# Reading an antibody interface on a helix-turn-helix protein

The surface this antibody Fv covers runs from the target's N-terminal segment across several short helices and the loop that follows the helix-turn-helix motif. The target is a helix-turn-helix domain-containing protein from Agathobaculum, possibly just one domain of it. Every structure and binding effect described here is computed, and none is measured.

Target sequence: MQEGLGVRLRRLRISQGLKQSSVAKSVGVKNGTISAYENGIRTPSFVTLTKLAEVYGVSVDYLIGNEYKNETVFSHLHGWQREFVVEVANLLIHKYDR

Starting binder: VH: QVQLQQSGPGLVKPSGTLSLTCAVSGASISGGYVWSWVRQSPGRGLEWIGGIFADGSTNYSPSLKSRVTMSVDQPKNQFSLHLTSVTAADTAVYYCARLQDNNDYWGQGTLVTVSS VL: DIQLTQSPSSLSVSVGDRVTITCRASQAEESDSAWYQQKPGKAPKLLLYADDILYSGVPSRFSGSGSGTDFTLTISSLQPEDFATYYCQHDYDGLFFGGGTKVEIK

Predicted structure:
Amino acid sequence: MQEGLGVRLRRLRISQGLKQSSVAKSVGVKNGTISAYENGIRTPSFVTLTKLAEVYGVSVDYLIGNEYKNETVFSHLHGWQREFVVEVANLLIHKYDR
Amino acid sequence: QVQLQQSGPGLVKPSGTLSLTCAVSGASISGGYVWSWVRQSPGRGLEWIGGIFADGSTNYSPSLKSRVTMSVDQPKNQFSLHLTSVTAADTAVYYCARLQDNNDYWGQGTLVTVSS
Amino acid sequence: DIQLTQSPSSLSVSVGDRVTITCRASQAEESDSAWYQQKPGKAPKLLLYADDILYSGVPSRFSGSGSGTDFTLTISSLQPEDFATYYCQHDYDGLFFGGGTKVEIK
């Protein structure tokens, strides 16, 4: 079945020859935070997940396990996709809340 | 709305196995989330037990690793905890949780008492 | 292994008071910290994450700060609904919680 996010993040990092400290610096989080994600201590926010996707040169869809999904992404927002949209909306409200 | 509903026996004999199940509604257990168990007792406070991804990969607290097993049942949208060889020190309120940087969901808690 | 020491273990305060709770990690680990609120019979509720970011719906009277081994939660003007137990949380190779601070009405 679909591998866990932490396992996928570790695989991507190792395959690109990157250290956790290098990824942490690029994403703007602490070293221990990358370790926590990879080890299944907790899941990154979708904002942080977007930054990780940029660092690794993959789509957010790939990281959340939608790599074989094509034009149907917008047709069934549920699970990870629905939570992604909700989190992005909440972040924008929080950031631009005056 | 994501909800985590716990079930399992609240009384376990010493040297037995503690078994709890967490049913997830409002979200799919498949995907990239980690699904966690945390327990709380007056003497130990809040203590992380471990986490599991939907693919079955796990990370367990070192102090409990030799006695802990977790599993995921994707068809039932559930995940479970098994703790073997229990003693009175394992008496606690057990919580399942989905832990994310900016968003947590917690079960209601299950008091499990280890008593002869 | 990280041990988190919270102080004080309890507070007796009045509505409107400024409350400060501190948390010290036994090792200098570079990881995010969080703060949780717990009321009797309920699961912990997230208040702050990533050291100082308010969780959605948490009032602005709550704030966090800290770095290295020292972390602080502040309630600028205590409200009646804020009487609860507060826990700091830190992670690295595991998820670690402080011993808690019970905030009680004077």

Residues are numbered sequentially along each chain, with no antibody numbering scheme, and binder residues are marked VH or VL. Each variant is built on and compared with the current lead, initially the starting binder.

## 1. VH G32F

Does VH G32F make this a better or a worse binder in the model?

Prediction: A better binder. The CDR-H1 glycine only grazes target L5, T43 and W80. Phenylalanine nestles against target L5, T43, F46, L49 and I64, although VH Y33 loses contact with target W80. Covering this largely hydrophobic patch probably explains the gain. The variant becomes the current lead.

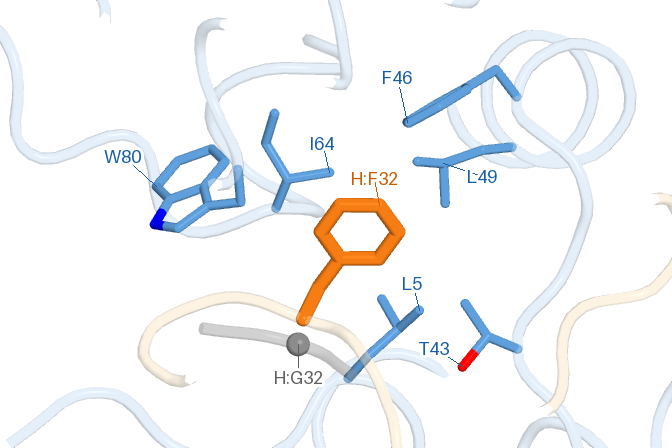
VH G32F beside target L5, F46, L49 and I64, with the old side chain gray, the new one orange and target residues blue. Throughout, dashed lines are the polar contacts of just the one model drawn; some don't hold up in repeat predictions, and the text doesn't count them.

## 2. VH V34F

Does VH V34F help or harm predicted binding?

Prediction: It harms it greatly. The CDR-H1 valine rests against target G40 and R42 and makes a backbone hydrogen bond to target T43. With phenylalanine, the complex cannot be modelled reliably. The ring may be hard to accommodate among these particular neighbours. The current lead stays.

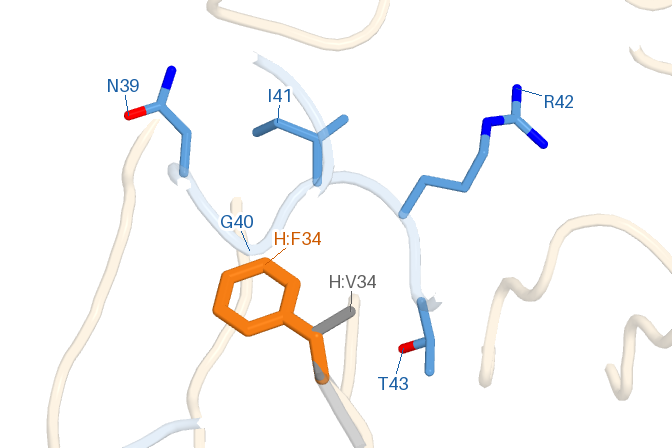
VH V34F beside target G40, R42 and T43.

## 3. VH F32P and D101V, VL S31D and D91E

Are VH F32P and D101V with VL S31D and D91E worth keeping for predicted binding?

Prediction: No, binding declines steeply. In the current lead, VH F32 covers the hydrophobic patch and VL S31 touches target G32. VH D101, in CDR-H3, hydrogen-bonds to target Y37 and, like VL D91, forms a salt bridge with target R42. No trustworthy arrangement emerges for the variant. Losing the ring or the VH carboxylate could be costly, but neither change is isolated. All are dropped.

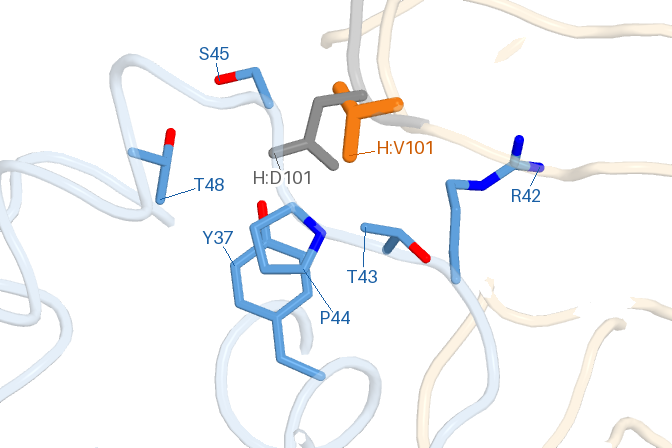
VH D101V beside target Y37, R42, T43, P44 and S45.

## 4. VH F53I

Does VH F53I damage the modelled interface?

Prediction: Yes, binding likely suffers badly. The CDR-H2 phenylalanine lies against target G4, L5, G6 and G40, whereas the isoleucine variant has no dependable placement. Glycines leave backbone exposed, and a flat ring probably covers it better than a branched side chain. VH F53 stays.

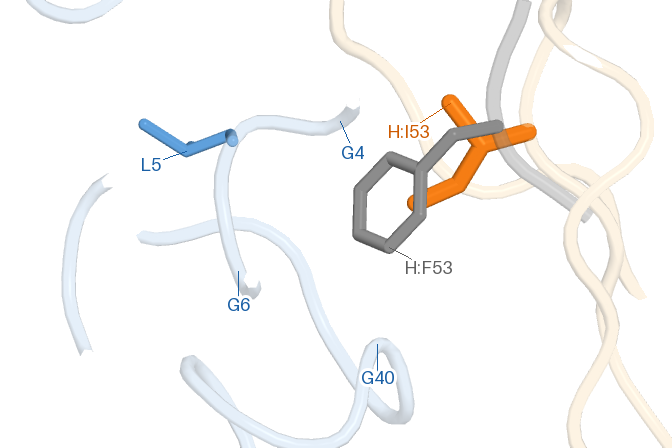
VH F53I beside target G4, L5, G6 and G40.

## 5. VH F32L

What is the call on VH F32L: keep, cut or indifferent?

Prediction: Cut; binding worsens. Phenylalanine reaches target L5, T43, F46, L49 and I64, while leucine keeps only target F46. Hydrophobicity alone seems insufficient, and the patch appears to reward the ring's breadth and reach.

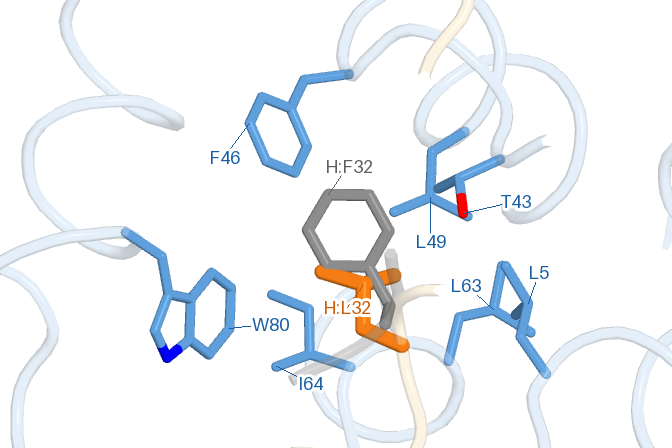
VH F32L beside target L5, T43, F46, L49 and I64.

## 6. VL D91L

Does the VL D91L variant lose predicted affinity?

Prediction: No, it gains affinity. The CDR-L3 aspartate touches target A36 and I41 and forms a salt bridge with target R42. Leucine gives up that bridge and leans against target A36 and R42. Elsewhere, the VH G31 backbone gains a hydrogen bond to target Q2, while VH D55 loses contact with target Q2 and VL Y92 with target G32.

Because VH D101 already pairs with the arginine, another buried carboxylate may cost more in lost hydration than it returns. This variant becomes the current lead.

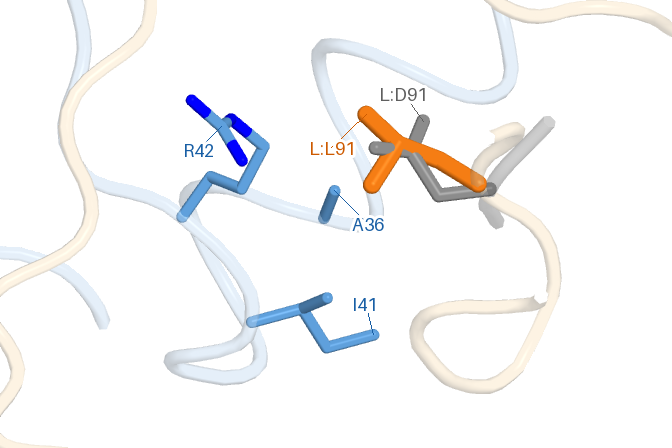
VL D91L beside target A36, I41 and R42.

## 7. VH S30L

Is the binder expected to be better or worse with VH S30L?

Prediction: Worse. The CDR-H1 serine just brushes target Q2, and leucine finds no lasting partner. Next door, VH G31 loses its backbone hydrogen bonds to target Q2 and L5, suggesting that the larger side chain unsettles the loop. The current lead stays.

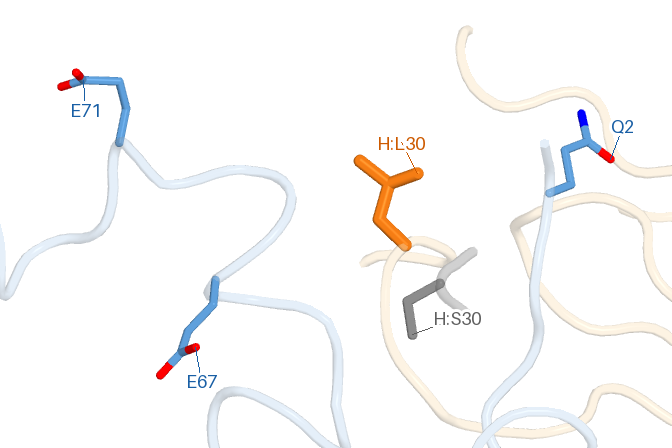
VH S30L near target Q2, E67 and E71.

## 8. VH Q100Y, VL L95I

Do VH Q100Y and VL L95I together help or harm predicted binding?

Prediction: They harm it severely. VH Q100, in CDR-H3, touches target T43 and S45 and hydrogen-bonds to the target P44 backbone. VL L95, in CDR-L3, rests against target I41. The variant cannot be positioned with confidence, and either substitution could be responsible. Both are dropped.

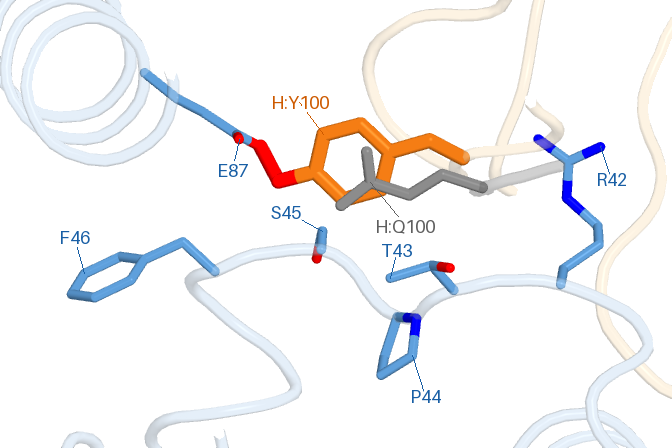
VH Q100Y beside target T43, P44, S45 and F46.

## 9. VL E30D and L91A

Are VL E30D and L91A worth adopting for predicted binding?

Prediction: Yes, binding improves. In CDR-L1, VL E30 makes backbone hydrogen bonds with target N31 and G32, and aspartate keeps only the latter. VL A91 merely skims target A36 and R42, which leucine pressed against, along with target G32 and I41. VL Y92 regains contact with target G32.

Smaller side chains may let the loops settle, but the contacts offer no clear explanation and neither substitution is isolated. Both enter the current lead.

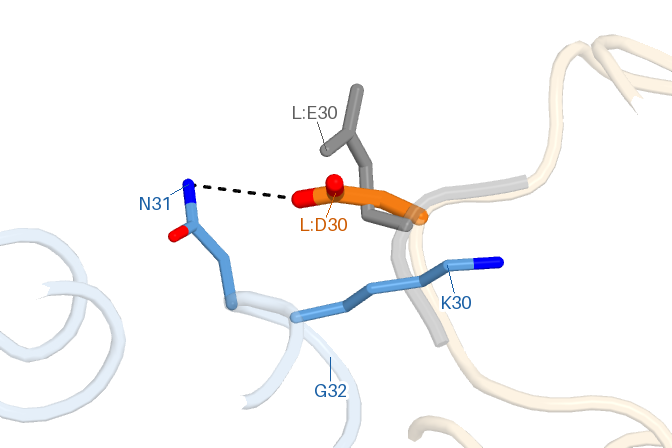
VL E30D beside target K30, N31 and G32.

## 10. VH Q100S

Does VH Q100S damage the modelled interface?

Prediction: Yes, binding likely suffers heavily. Serine hydrogen-bonds to the target T43 backbone but gives up glutamine's bond to the target P44 backbone and its packing against target T43 and S45. VH F32 also loses target F46. Serine seems too short to do the same job, so VH Q100 stays.

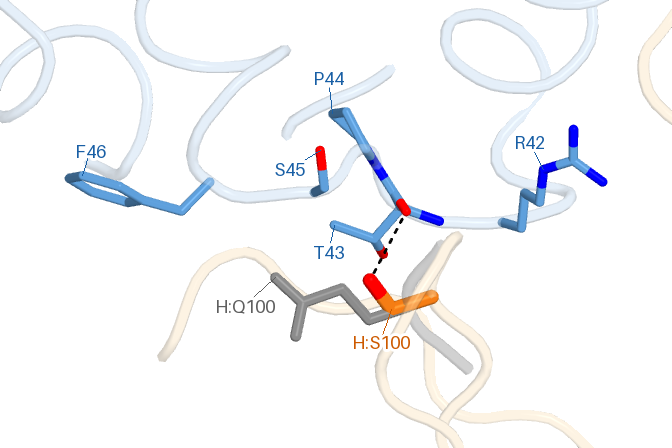
VH Q100S beside target T43, P44, S45 and F46.

## 11. VH Q100F

Keep, cut or indifferent: where does VH Q100F fall?

Prediction: Cut; binding worsens sharply. The ring touches target T43, P44, S45 and F46, a broader surface than glutamine covers, but cannot hydrogen-bond to the target P44 backbone. Alongside the serine and tyrosine variants, this suggests that the site needs a polar group at just the right distance.

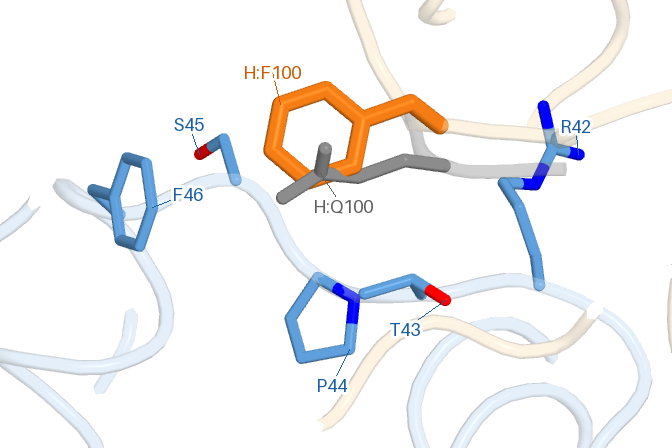
VH Q100F beside target T43, P44, S45 and F46.

## 12. VH S30T, G31S, V34F and F53Y

Does the variant with VH S30T, G31S, V34F and F53Y lose predicted affinity?

Prediction: No, it gains affinity. VH T30, like serine, has no stable target contact. VH S31 keeps the backbone bond with target L5, adds one to target R8 and touches target Q2. VH F34 retains target G40 but loses valine's contacts with target R42 and T43. VH Y53 stays against target G4 and G40, trading packing against target L5 and G6 for a hydrogen bond to the G6 backbone. Elsewhere, VL A91 gains target I41, and VH D55 loses its bond to target G4.

The new hydrogen bonds may help, but no substitution can take sole credit. VH V34F, unfavorable alone in an earlier lead, evidently depends on context. All four enter the current lead.

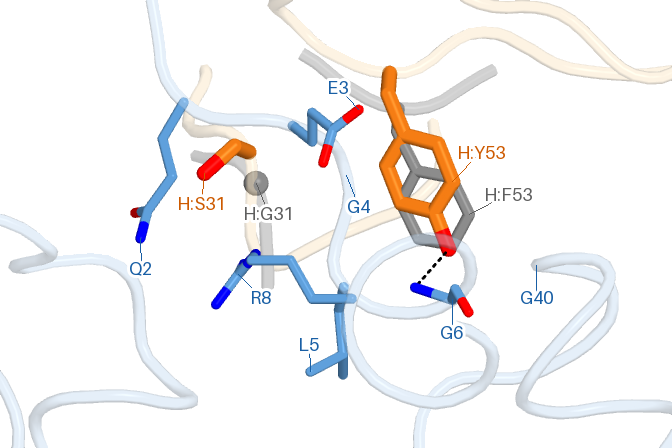
VH F53Y and G31S beside target Q2, G4, L5, G6, R8 and G40.

## 13. VH S31M and D104N, VL D32H and Y92Q

Do VH S31M and D104N with VL D32H and Y92Q give a better or a worse modelled binder?

Prediction: A much worse binder. In the current lead, VH S31 holds the target's N-terminal segment, and VH D104, in CDR-H3, forms a salt bridge with target R42. VL D32 hydrogen-bonds to target T33, while VL Y92 lies against target G32 and S35. The variant yields no reliable complex, so the cause cannot be located. None is kept.

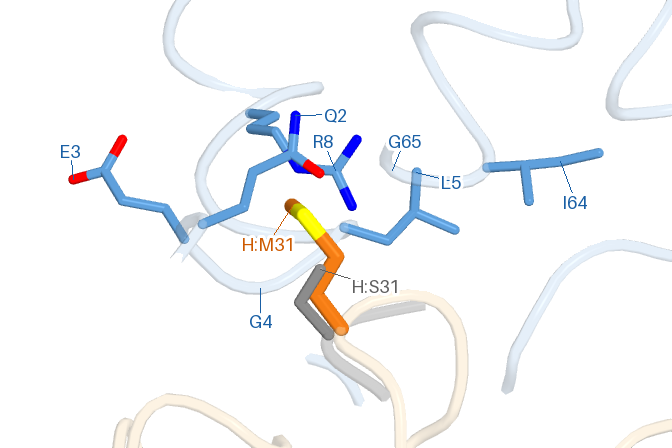
VH S31M near target Q2, L5 and R8, with the variant laid onto the earlier design's pose.

## 14. VH S31T and Y53R, VL S31N and D93E

Do VH S31T and Y53R with VL S31N and D93E help or harm predicted binding?

Prediction: They harm it greatly. VH S31 and Y53 normally engage the target's N-terminal segment, VL S31 touches target G32, and VL D93 sits at the edge of the interface. The variant's placement is too uncertain to read. Losing the ring at VH 53 is a plausible cause, as with isoleucine, but is not isolated. The current lead stays.

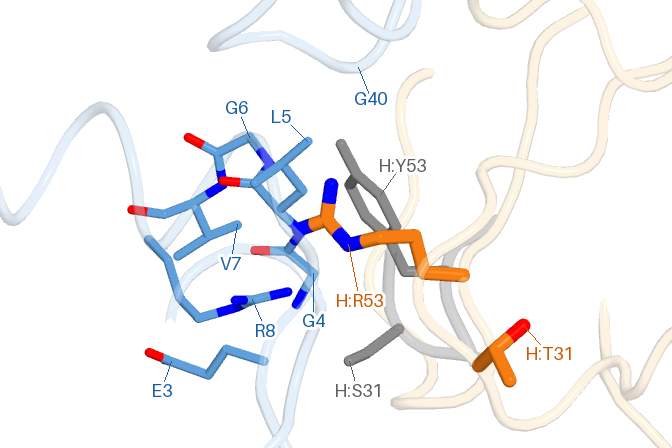
VH Y53R and S31T near target G4, L5, G6, R8 and G40, with the variant laid onto the earlier design's pose.

## 15. VL D93N

Is VL D93N worth keeping for predicted binding?

Prediction: Not especially; binding barely changes. The CDR-L3 aspartate only brushes target S35, N39 and I41, and asparagine brushes the latter two. Charge seems to matter little at this peripheral position. The current lead keeps VL D93.

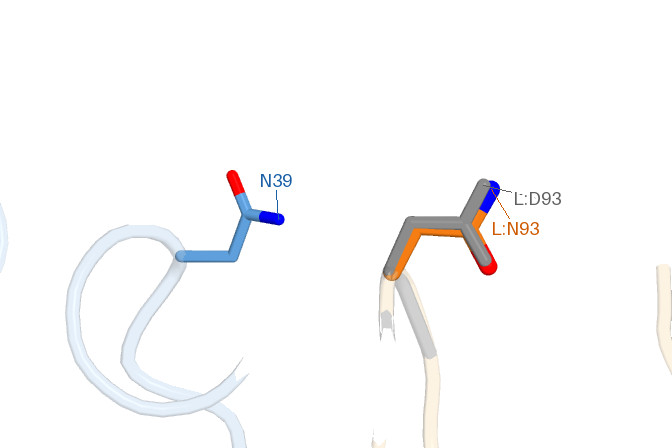
VL D93N beside target N39.

## 16. VH Q100S in the updated lead

Does VH Q100S damage the modelled interface in this background?

Prediction: Yes, binding likely suffers badly. Glutamine touches target T43 and hydrogen-bonds with target R42 and the target P44 backbone, whereas serine only grazes target R42 and T43. VH F32 loses target F46, and VH D101 loses its bond to target Y37. Glutamine appears to brace its neighbours too, and it stays.

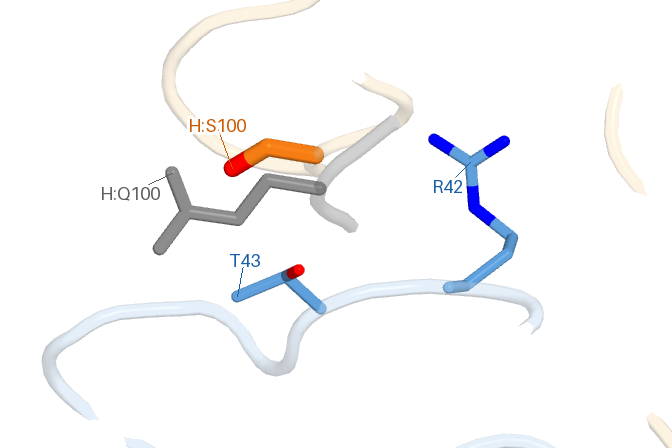
VH Q100S beside target R42 and T43, with the old binder laid onto the new pose.

## 17. VH F34D and D101E, VL D32N and A91L

What is the call on VH F34D and D101E with VL D32N and A91L: keep, cut or indifferent?

Prediction: Cut; binding worsens sharply. VH D34 only skims target G40, where the ring made firm contact. VH E101 keeps the bond to target Y37 but loses the salt bridge with target R42. VL N32 holds target T33 and adds contacts with target K30. VL L91 meets target T33 and A36 in place of alanine's I41 and R42, and VL Y92 loses target G32. A looser hold on the arginine may contribute, though the substitutions cannot be separated.

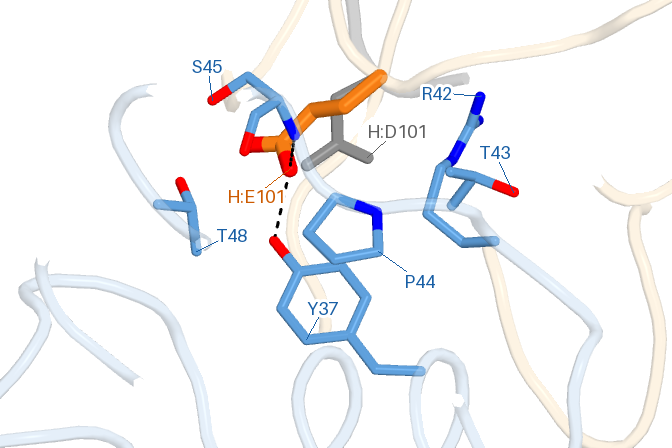
VH D101E beside target Y37, R42, T43, P44 and S45.

## The resulting design

Variant 12 is the best overall, with a confidently modelled interface and far better predicted binding than the starting binder. It carries VH S30T, G31S, G32F, V34F and F53Y, plus VL E30D and D91A.

Final binder: VH: QVQLQQSGPGLVKPSGTLSLTCAVSGASITSFYFWSWVRQSPGRGLEWIGGIYADGSTNYSPSLKSRVTMSVDQPKNQFSLHLTSVTAADTAVYYCARLQDNNDYWGQGTLVTVSS VL: DIQLTQSPSSLSVSVGDRVTITCRASQAEDSDSAWYQQKPGKAPKLLLYADDILYSGVPSRFSGSGSGTDFTLTISSLQPEDFATYYCQHAYDGLFFGGGTKVEIK

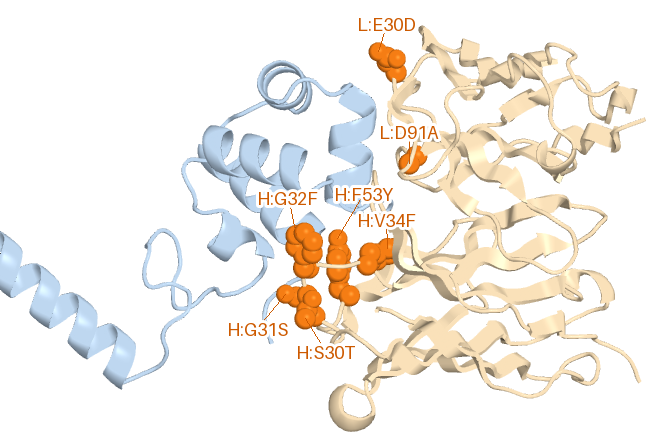
The whole final complex, with the target pale blue, the binder pale orange and side chains that differ from the start as orange spheres.

## What this target wants from a binder

The predictions favor phenylalanine at VH 32 for the hydrophobic patch around target L5, F46, L49 and I64, and an aromatic ring at VH 53 against the glycine-rich surface. Along the target loop from G40 to S45, they favor glutamine at VH 100, which reaches the P44 backbone.

In the best model, target R42 pairs with aspartates at VH 101 and 104, while nearby VL 91 does better uncharged. Small polar residues at VH 31 and VL 32 hold the flanks. Support for VH 31, 101 and 104 and VL 32 comes only from contacts and combined substitutions.

The predictions argue against leucine at VH 30 or 32, isoleucine at VH 53, and serine or an aromatic ring at VH 100. Phenylalanine at VH 34 is tolerated only alongside other changes, so it needs checking in each new background.